Client: What surface does the binder cover?

Consultant: A largely helical face of a carrier domain-containing protein from Amycolatopsis. The binder is a nanobody, numbered sequentially along its chain. All structures and outcomes here are computed predictions, untested by experiment.

Client: The target sequence is: MSHGEHAPADRQDLDGLVIGIWRDVLSGPVGPDDDFFALGGDSIKAGQIVARLRKQARTGLSLAEFLAEVSTPRELAALVRARAV

The starting nanobody is: QVQLQESGGGLVQAGGSLRLSCAASGSGFVVLNMGWYRQAPGKEREFVAGIDIRGNIDYADSVKGRFTISRDNAKNTVYLQMNSLKPEDTAVYYCAVLRIDYDEDTGTVYPEETYWGQGTQVTVSS

The two are predicted to dock like this:
Amino acid sequence: MSHGEHAPADRQDLDGLVIGIWRDVLSGPVGPDDDFFALGGDSIKAGQIVARLRKQARTGLSLAEFLAEVSTPRELAALVRARAV
Amino acid sequence: QVQLQESGGGLVQAGGSLRLSCAASGSGFVVLNMGWYRQAPGKEREFVAGIDIRGNIDYADSVKGRFTISRDNAKNTVYLQMNSLKPEDTAVYYCAVLRIDYDEDTGTVYPEETYWGQGTQVTVSS
């Protein structure tokens, strides 16, 4: 969420969590369809994102999966959801 | 630690086909790039084909249209399908793997390194 801990009656959604992590690690604005490498991402920042997301979303996401499959926050959220099944 | 297992070489007639494979085994790493180099006797080792973790491919001009590289990320394995082989393709073929090590718990990523296979002989008879 851009400014609240939780939206009223809102589900704290995974998309918001992912975007927040990207903003912190990349130190700048991040939209749901922005490209990781175009935003200045690299393998070091990918490692930081994966480690945070594994902890905060309790996902088994790997750095390999991130580097191979993820370009945008929306794609990362979708990948995490697919693993939660 | 990374171990590379190469296979698929041998003797074939000109115009024939071979498929090379190379698997990187172990844990605690990501393979960024995988590829093949070759070295004929008395010549320098030369690039043949490479593929990155997202599937972007590069070929040496001498093999374009005849060789196809692919990878299976789940198995950390790269394949080189070699068709329309020529005597000039005779060489030892080396798998090359560019990898990074990382600590999944801390998110620490270490500098990338290239690992080389032992090589597999490909001989194309006329």

Would the L98K, Y102W mutant be predicted to engage the target better than this start?

Consultant: Yes, it is predicted to bind better and becomes the parent sequence. In CDR3, Tyr102 rests against the target's Leu63, while tryptophan also reaches Gly47 and Val50. The backbone of the binder's Asp105 gains a hydrogen bond to target Lys55. Position 98 makes no lasting contact either way, so the larger ring is the likelier cause, though the substitutions come together.

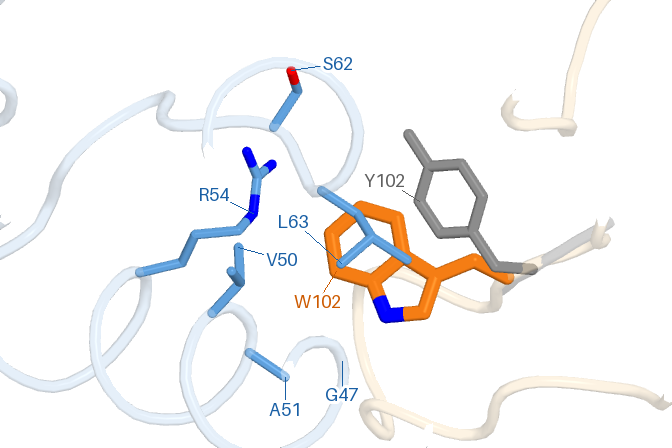
Y102W beside target Gly47, Val50 and Leu63, with the old side chain gray, the new one orange and target residues blue. Here and below, any dashes link polar atoms that lie close in one sampled model; only those that persist from model to model count as bonds in the text.

Client: Would the N33S, R99G, E104Q mutant be expected to bind less well than the parent sequence?

Consultant: No, it is predicted to bind better, and all three carry forward. Gln104 replaces glutamate's salt bridge to the target's Arg54 with a hydrogen bond. Trp102 now also leans on that arginine and hydrogen-bonds to the target's Gly47 backbone. Positions 33 and 99 have no steady contact before or after, and no single substitution can take the credit.

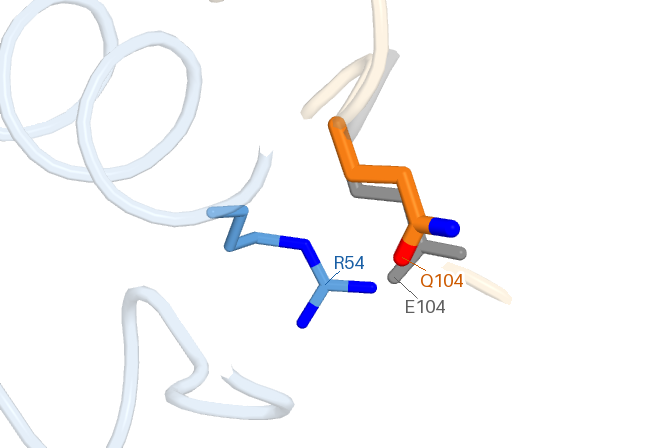
E104Q beside the target's Arg54.

Client: Tighter or looser predicted binding after W102F, D105S and G107S?

Consultant: Much looser. Phenylalanine lacks tryptophan's ring NH, so the Gly47 hydrogen bond goes, and it touches only target Gly47 and Leu63. Ser105 loses the backbone bond to Lys55, and Ser107 merely grazes Ala51. Any of these could contribute.

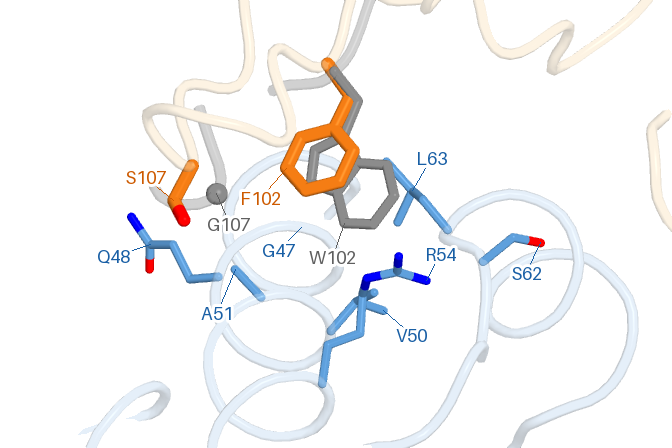
W102F and G107S near target Gly47, Ala51 and Leu63.

Client: Which way does predicted affinity move with R54L and Q104E?

Consultant: Sharply downward, with no reliable binding pose. The binder's own Arg54, in CDR2, hydrogen-bonds to the backbone of target Leu67 and Val70, which a leucine side chain cannot do. Glutamate at 104 was compatible with docking in the starting design, so I suspect the lost arginine.

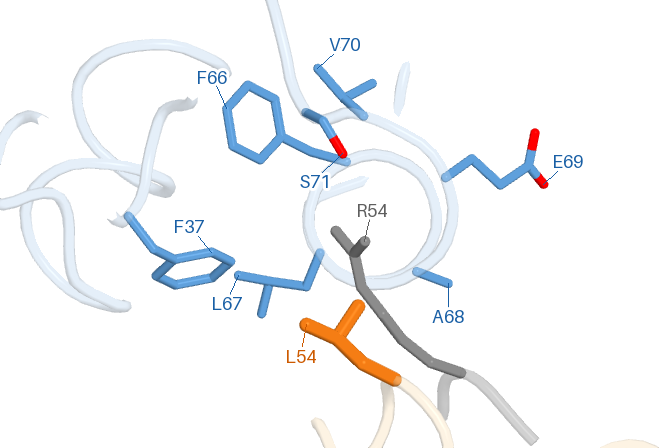
R54L near target Leu67, Ala68 and Val70.

Client: Quick check on the prediction for I53R with R54N: gain, loss or wash?

Consultant: A large loss, and the binder cannot be placed with confidence. Its Ile53 sits against target Ala64, Leu67 and Ala68, a nonpolar patch ill suited to a charge. Asparagine may also be too short for the backbone bonds arginine makes.

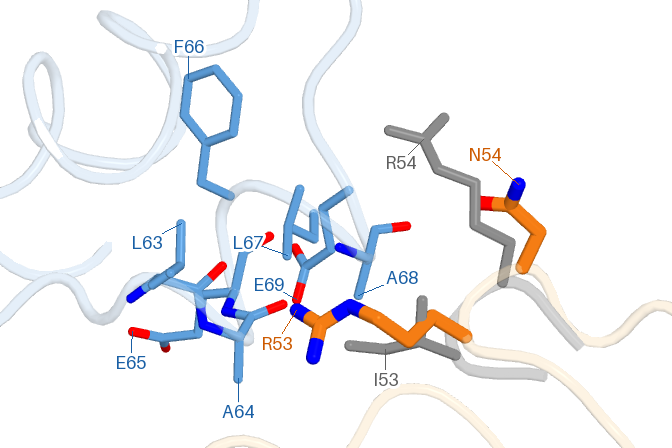
I53R and R54N, laid onto the earlier design's pose, near target Ala64, Leu67 and Ala68.

Client: Is V30I with G107P likely to strengthen binding?

Consultant: No, it is predicted to weaken it greatly. In CDR1, Ile30 keeps valine's contacts with target Leu63 and Ala64. Pro107 presses on Ala51, which glycine only brushed. Meanwhile Trp102 loses its Gly47 bond and its contact with target Arg54, and Ile53 leaves Ala64. The rigid proline may be distorting CDR3.

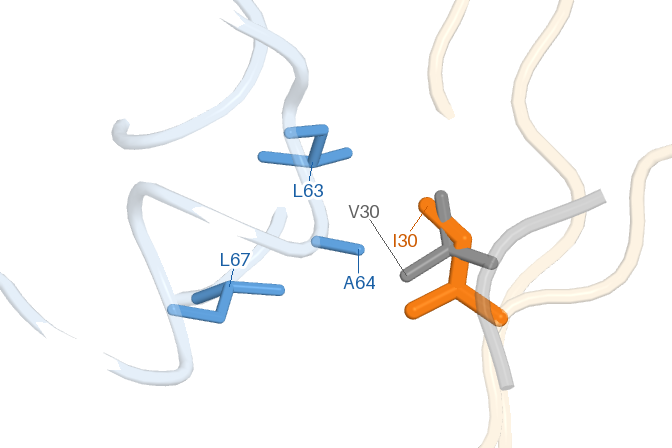
V30I beside target Leu63, Ala64 and Leu67.

Client: Would G107L be preferred over the parent sequence in the predictions?

Consultant: No, the parent is predicted to bind far better. Leucine adds contacts with target Ala51, Arg54 and Lys55. The binder's Ile100 and Glu112 also engage Ser43, and Val109 meets Gly47. But Trp102 and Gln104 lose their hydrogen bonds, and Ile53 slips off Ala64. The bulk seems to shift the binder into a poorer fit despite the new contacts.

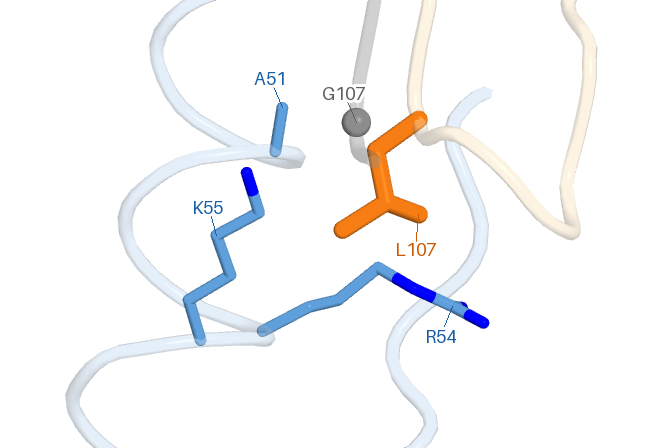
G107L near target Ala51, Arg54 and Lys55, with the old binder laid onto the new pose.

Client: Would I53S be expected to bind less well?

Consultant: Yes, far less well. Small, polar serine only skims target Leu67 and Ala68 and misses Ala64. As the sole substitution, it suggests that covering this nonpolar patch matters a great deal.

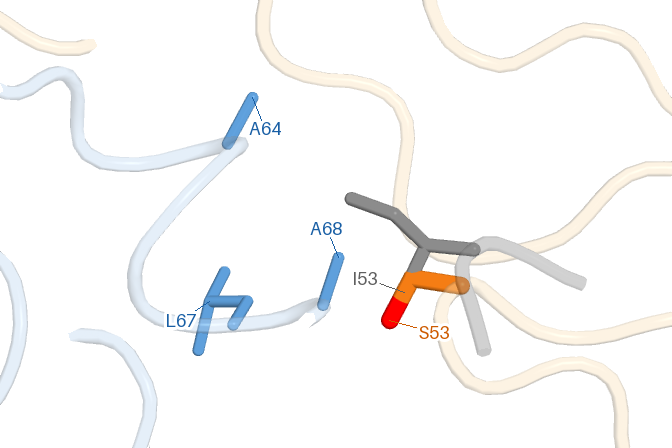
I53S beside target Ala64, Leu67 and Ala68.

Client: Is modelled binding tighter or looser after I53L, W102Q and V109Y?

Consultant: Much looser, with no dependable pose. Leucine changes the shape facing target Leu67, glutamine removes the broad ring over Val50 and Leu63, and tyrosine adds bulk where Val109 meets Ile44. Their effects cannot be separated.

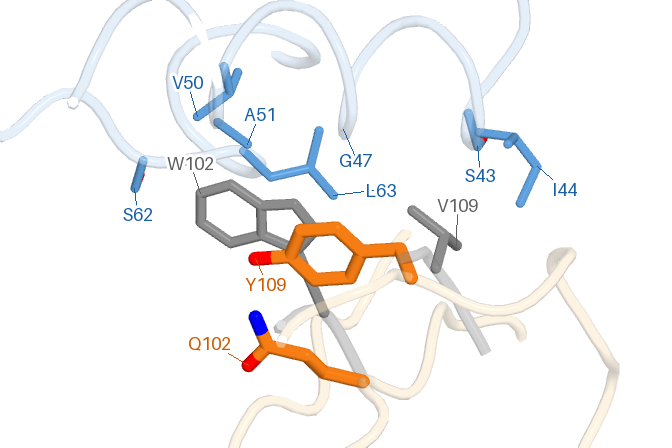
W102Q and V109Y near target Ile44, Gly47, Val50 and Leu63.

Client: Where does computed affinity go with W102F alone?

Consultant: Downward. Phenylalanine keeps target Gly47, Val50 and Leu63 but loses Ala51, Arg54, Ser62 and the hydrogen bond. The binder's Val109 picks up Ser43, evidently too little to compensate. The drop is milder than when D105S and G107S accompany it, so one or both of those probably add harm.

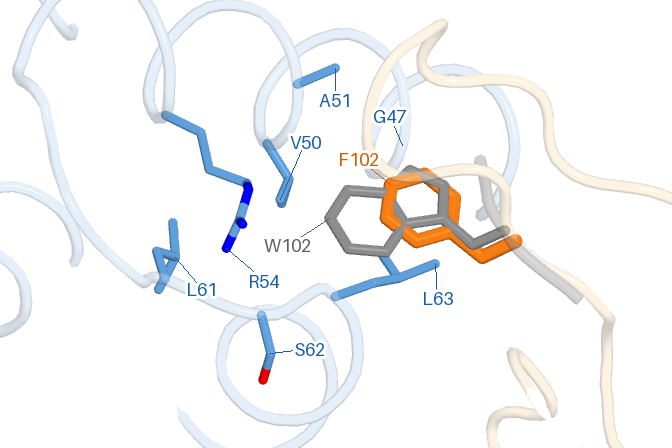
W102F among target Gly47, Val50, Ala51, Arg54 and Leu63.

Client: L32D, I53V and D105E: a predicted gain, loss or wash?

Consultant: A heavy loss, leaving no trustworthy pose. Aspartate puts a charge where the binder's Leu32 lightly touches target Leu67, and valine shortens the side chain covering that same patch. Asp105 binds Lys55 through its backbone, which glutamate could in principle preserve. I suspect the first two, but none is isolated.

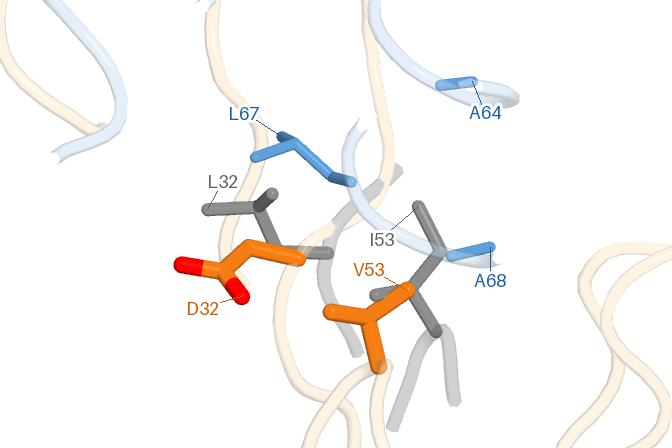
I53V and L32D near target Ala64, Leu67 and Ala68.

Client: Is W102F with Q104A likely to improve binding?

Consultant: No, it is predicted to weaken it. Phe102 shows the same reduced contacts as it does alone. Ala104 still touches the target's Arg54 but cannot hydrogen-bond to it. The decline is broadly like that of W102F alone, so the glutamine's bond may be secondary.

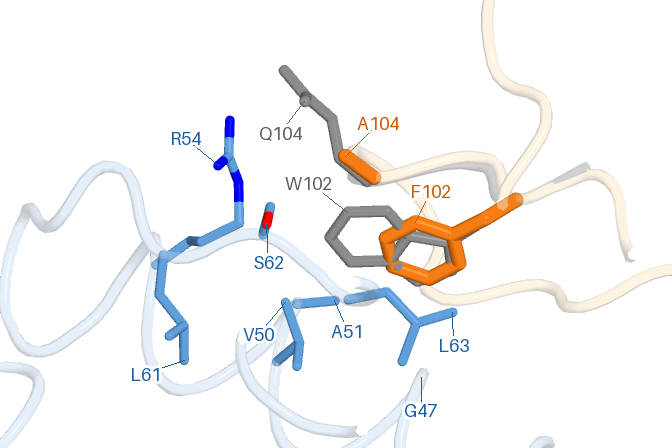
W102F and Q104A near target Val50, Arg54 and Leu63.

Client: Would the predictions prefer the I53Y, R54F mutant over the parent sequence?

Consultant: No, they favor the parent by a wide margin, and the mutant finds no convincing pose. Tyrosine may be too bulky against target Ala64 and Ala68, and phenylalanine's ring cannot donate hydrogen bonds to the Leu67 and Val70 backbone.

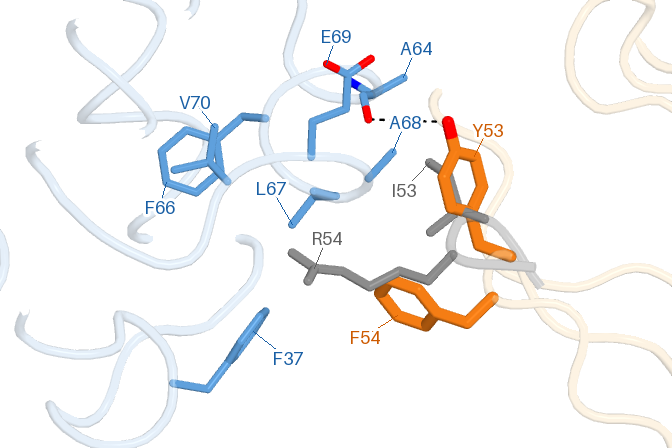
I53Y and R54F near target Ala64, Leu67, Ala68 and Val70.

Client: Would G107P alone be expected to bind less well?

Consultant: Yes, far less well. Glycine lies lightly against target Ile44, Gly47, Gln48 and Ala51, whereas proline grazes only Gln48. Val109 gains Gly47, but Trp102 again loses its hydrogen bond there. Proline thus causes a large predicted drop without V30I, perhaps because the loop needs glycine's small size or flexibility.

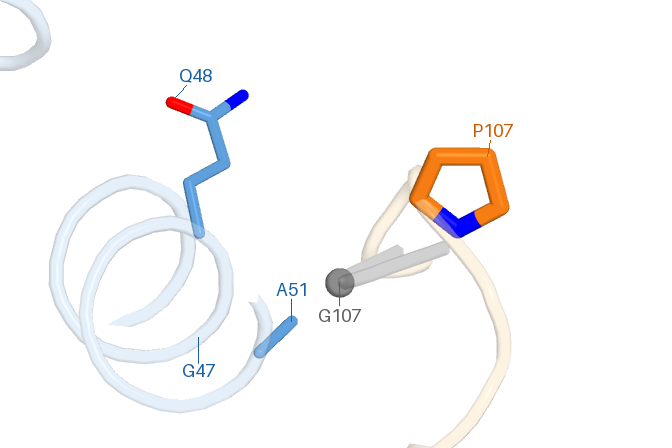
G107P near target Gly47, Gln48 and Ala51.

Client: Tighter or looser predicted binding after D101R?

Consultant: Tighter, and this mutant becomes the parent sequence. Neither residue at this CDR3 position makes a lasting contact with the target, so contacts do not explain the gain. The charge reversal might influence the loop that carries Trp102.

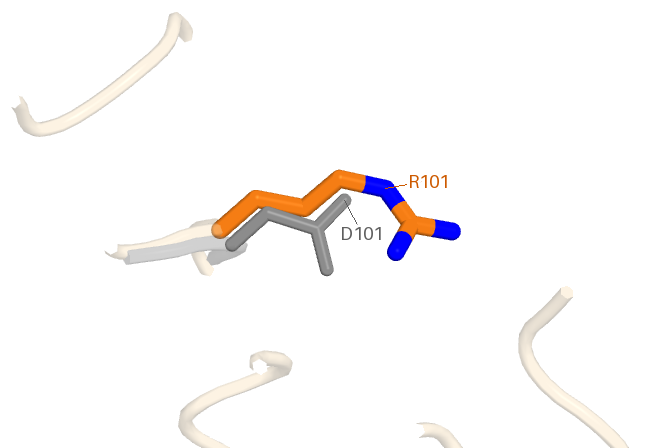
D101R, with no target residue close enough to be drawn.

Client: Which direction does predicted affinity take with I100V and T114D?

Consultant: Upward, and both are kept. Val100 gives up isoleucine's faint contact with target Ser43 and Leu63, and position 114 has no steady contact either way. The interface offers no clear explanation, and either substitution could be responsible.

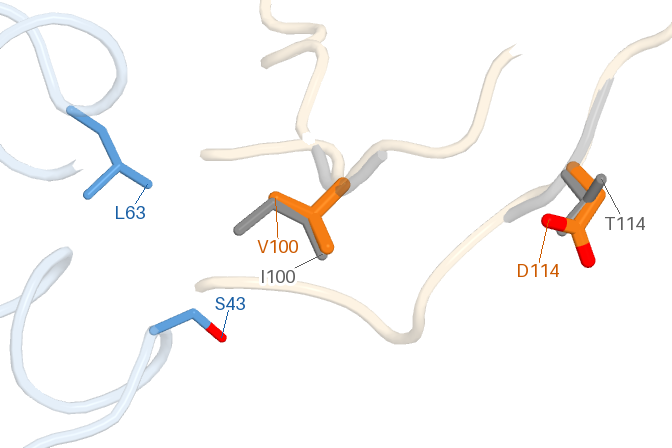
I100V and T114D, with target Ser43 and Leu63.

Client: Which design is best overall?

Consultant: That last mutant, carrying N33S, L98K, R99G, I100V, D101R, Y102W, E104Q and T114D. It is predicted to bind far better than the start, with a confidently modelled interface.

Its sequence is: QVQLQESGGGLVQAGGSLRLSCAASGSGFVVLSMGWYRQAPGKEREFVAGIDIRGNIDYADSVKGRFTISRDNAKNTVYLQMNSLKPEDTAVYYCAVKGVRWDQDTGTVYPEEDYWGQGTQVTVSS

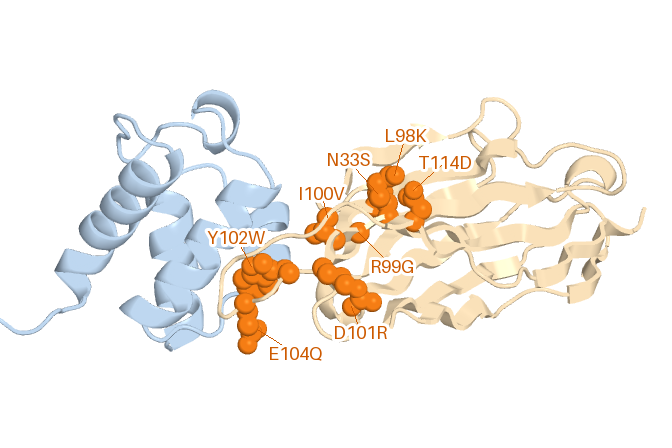
The final complex, with the target pale blue, the binder pale orange and side chains that differ from the start as orange spheres.

Client: So what does this target want from a binder?

Consultant: The predictions favor two anchors. In CDR3, tryptophan at 102 spreads across target Gly47, Val50, Ala51, Arg54, Ser62 and Leu63 and hydrogen-bonds to the Gly47 backbone, a job phenylalanine only partly does. In CDR2, nonpolar Ile53 covers Ala64, Leu67 and Ala68, while the arginine beside it bonds to Ser71 and the backbone of Leu67 and Val70. Every mutant lacking that arginine loses a reliable pose, though each has another substitution too.

Around these, the binder's Val30 meets Leu63 and Ala64, Val109 meets Ile44, Gln104 bonds to target Arg54, and the Asp105 backbone bonds to Lys55. Glycine is favored at 107.

The predictions argue against bulk or proline at 107, a small polar residue at 53, a smaller side chain at 102, and replacing the CDR2 arginine. CDR3 positions without direct contact appear to leave room for improvement.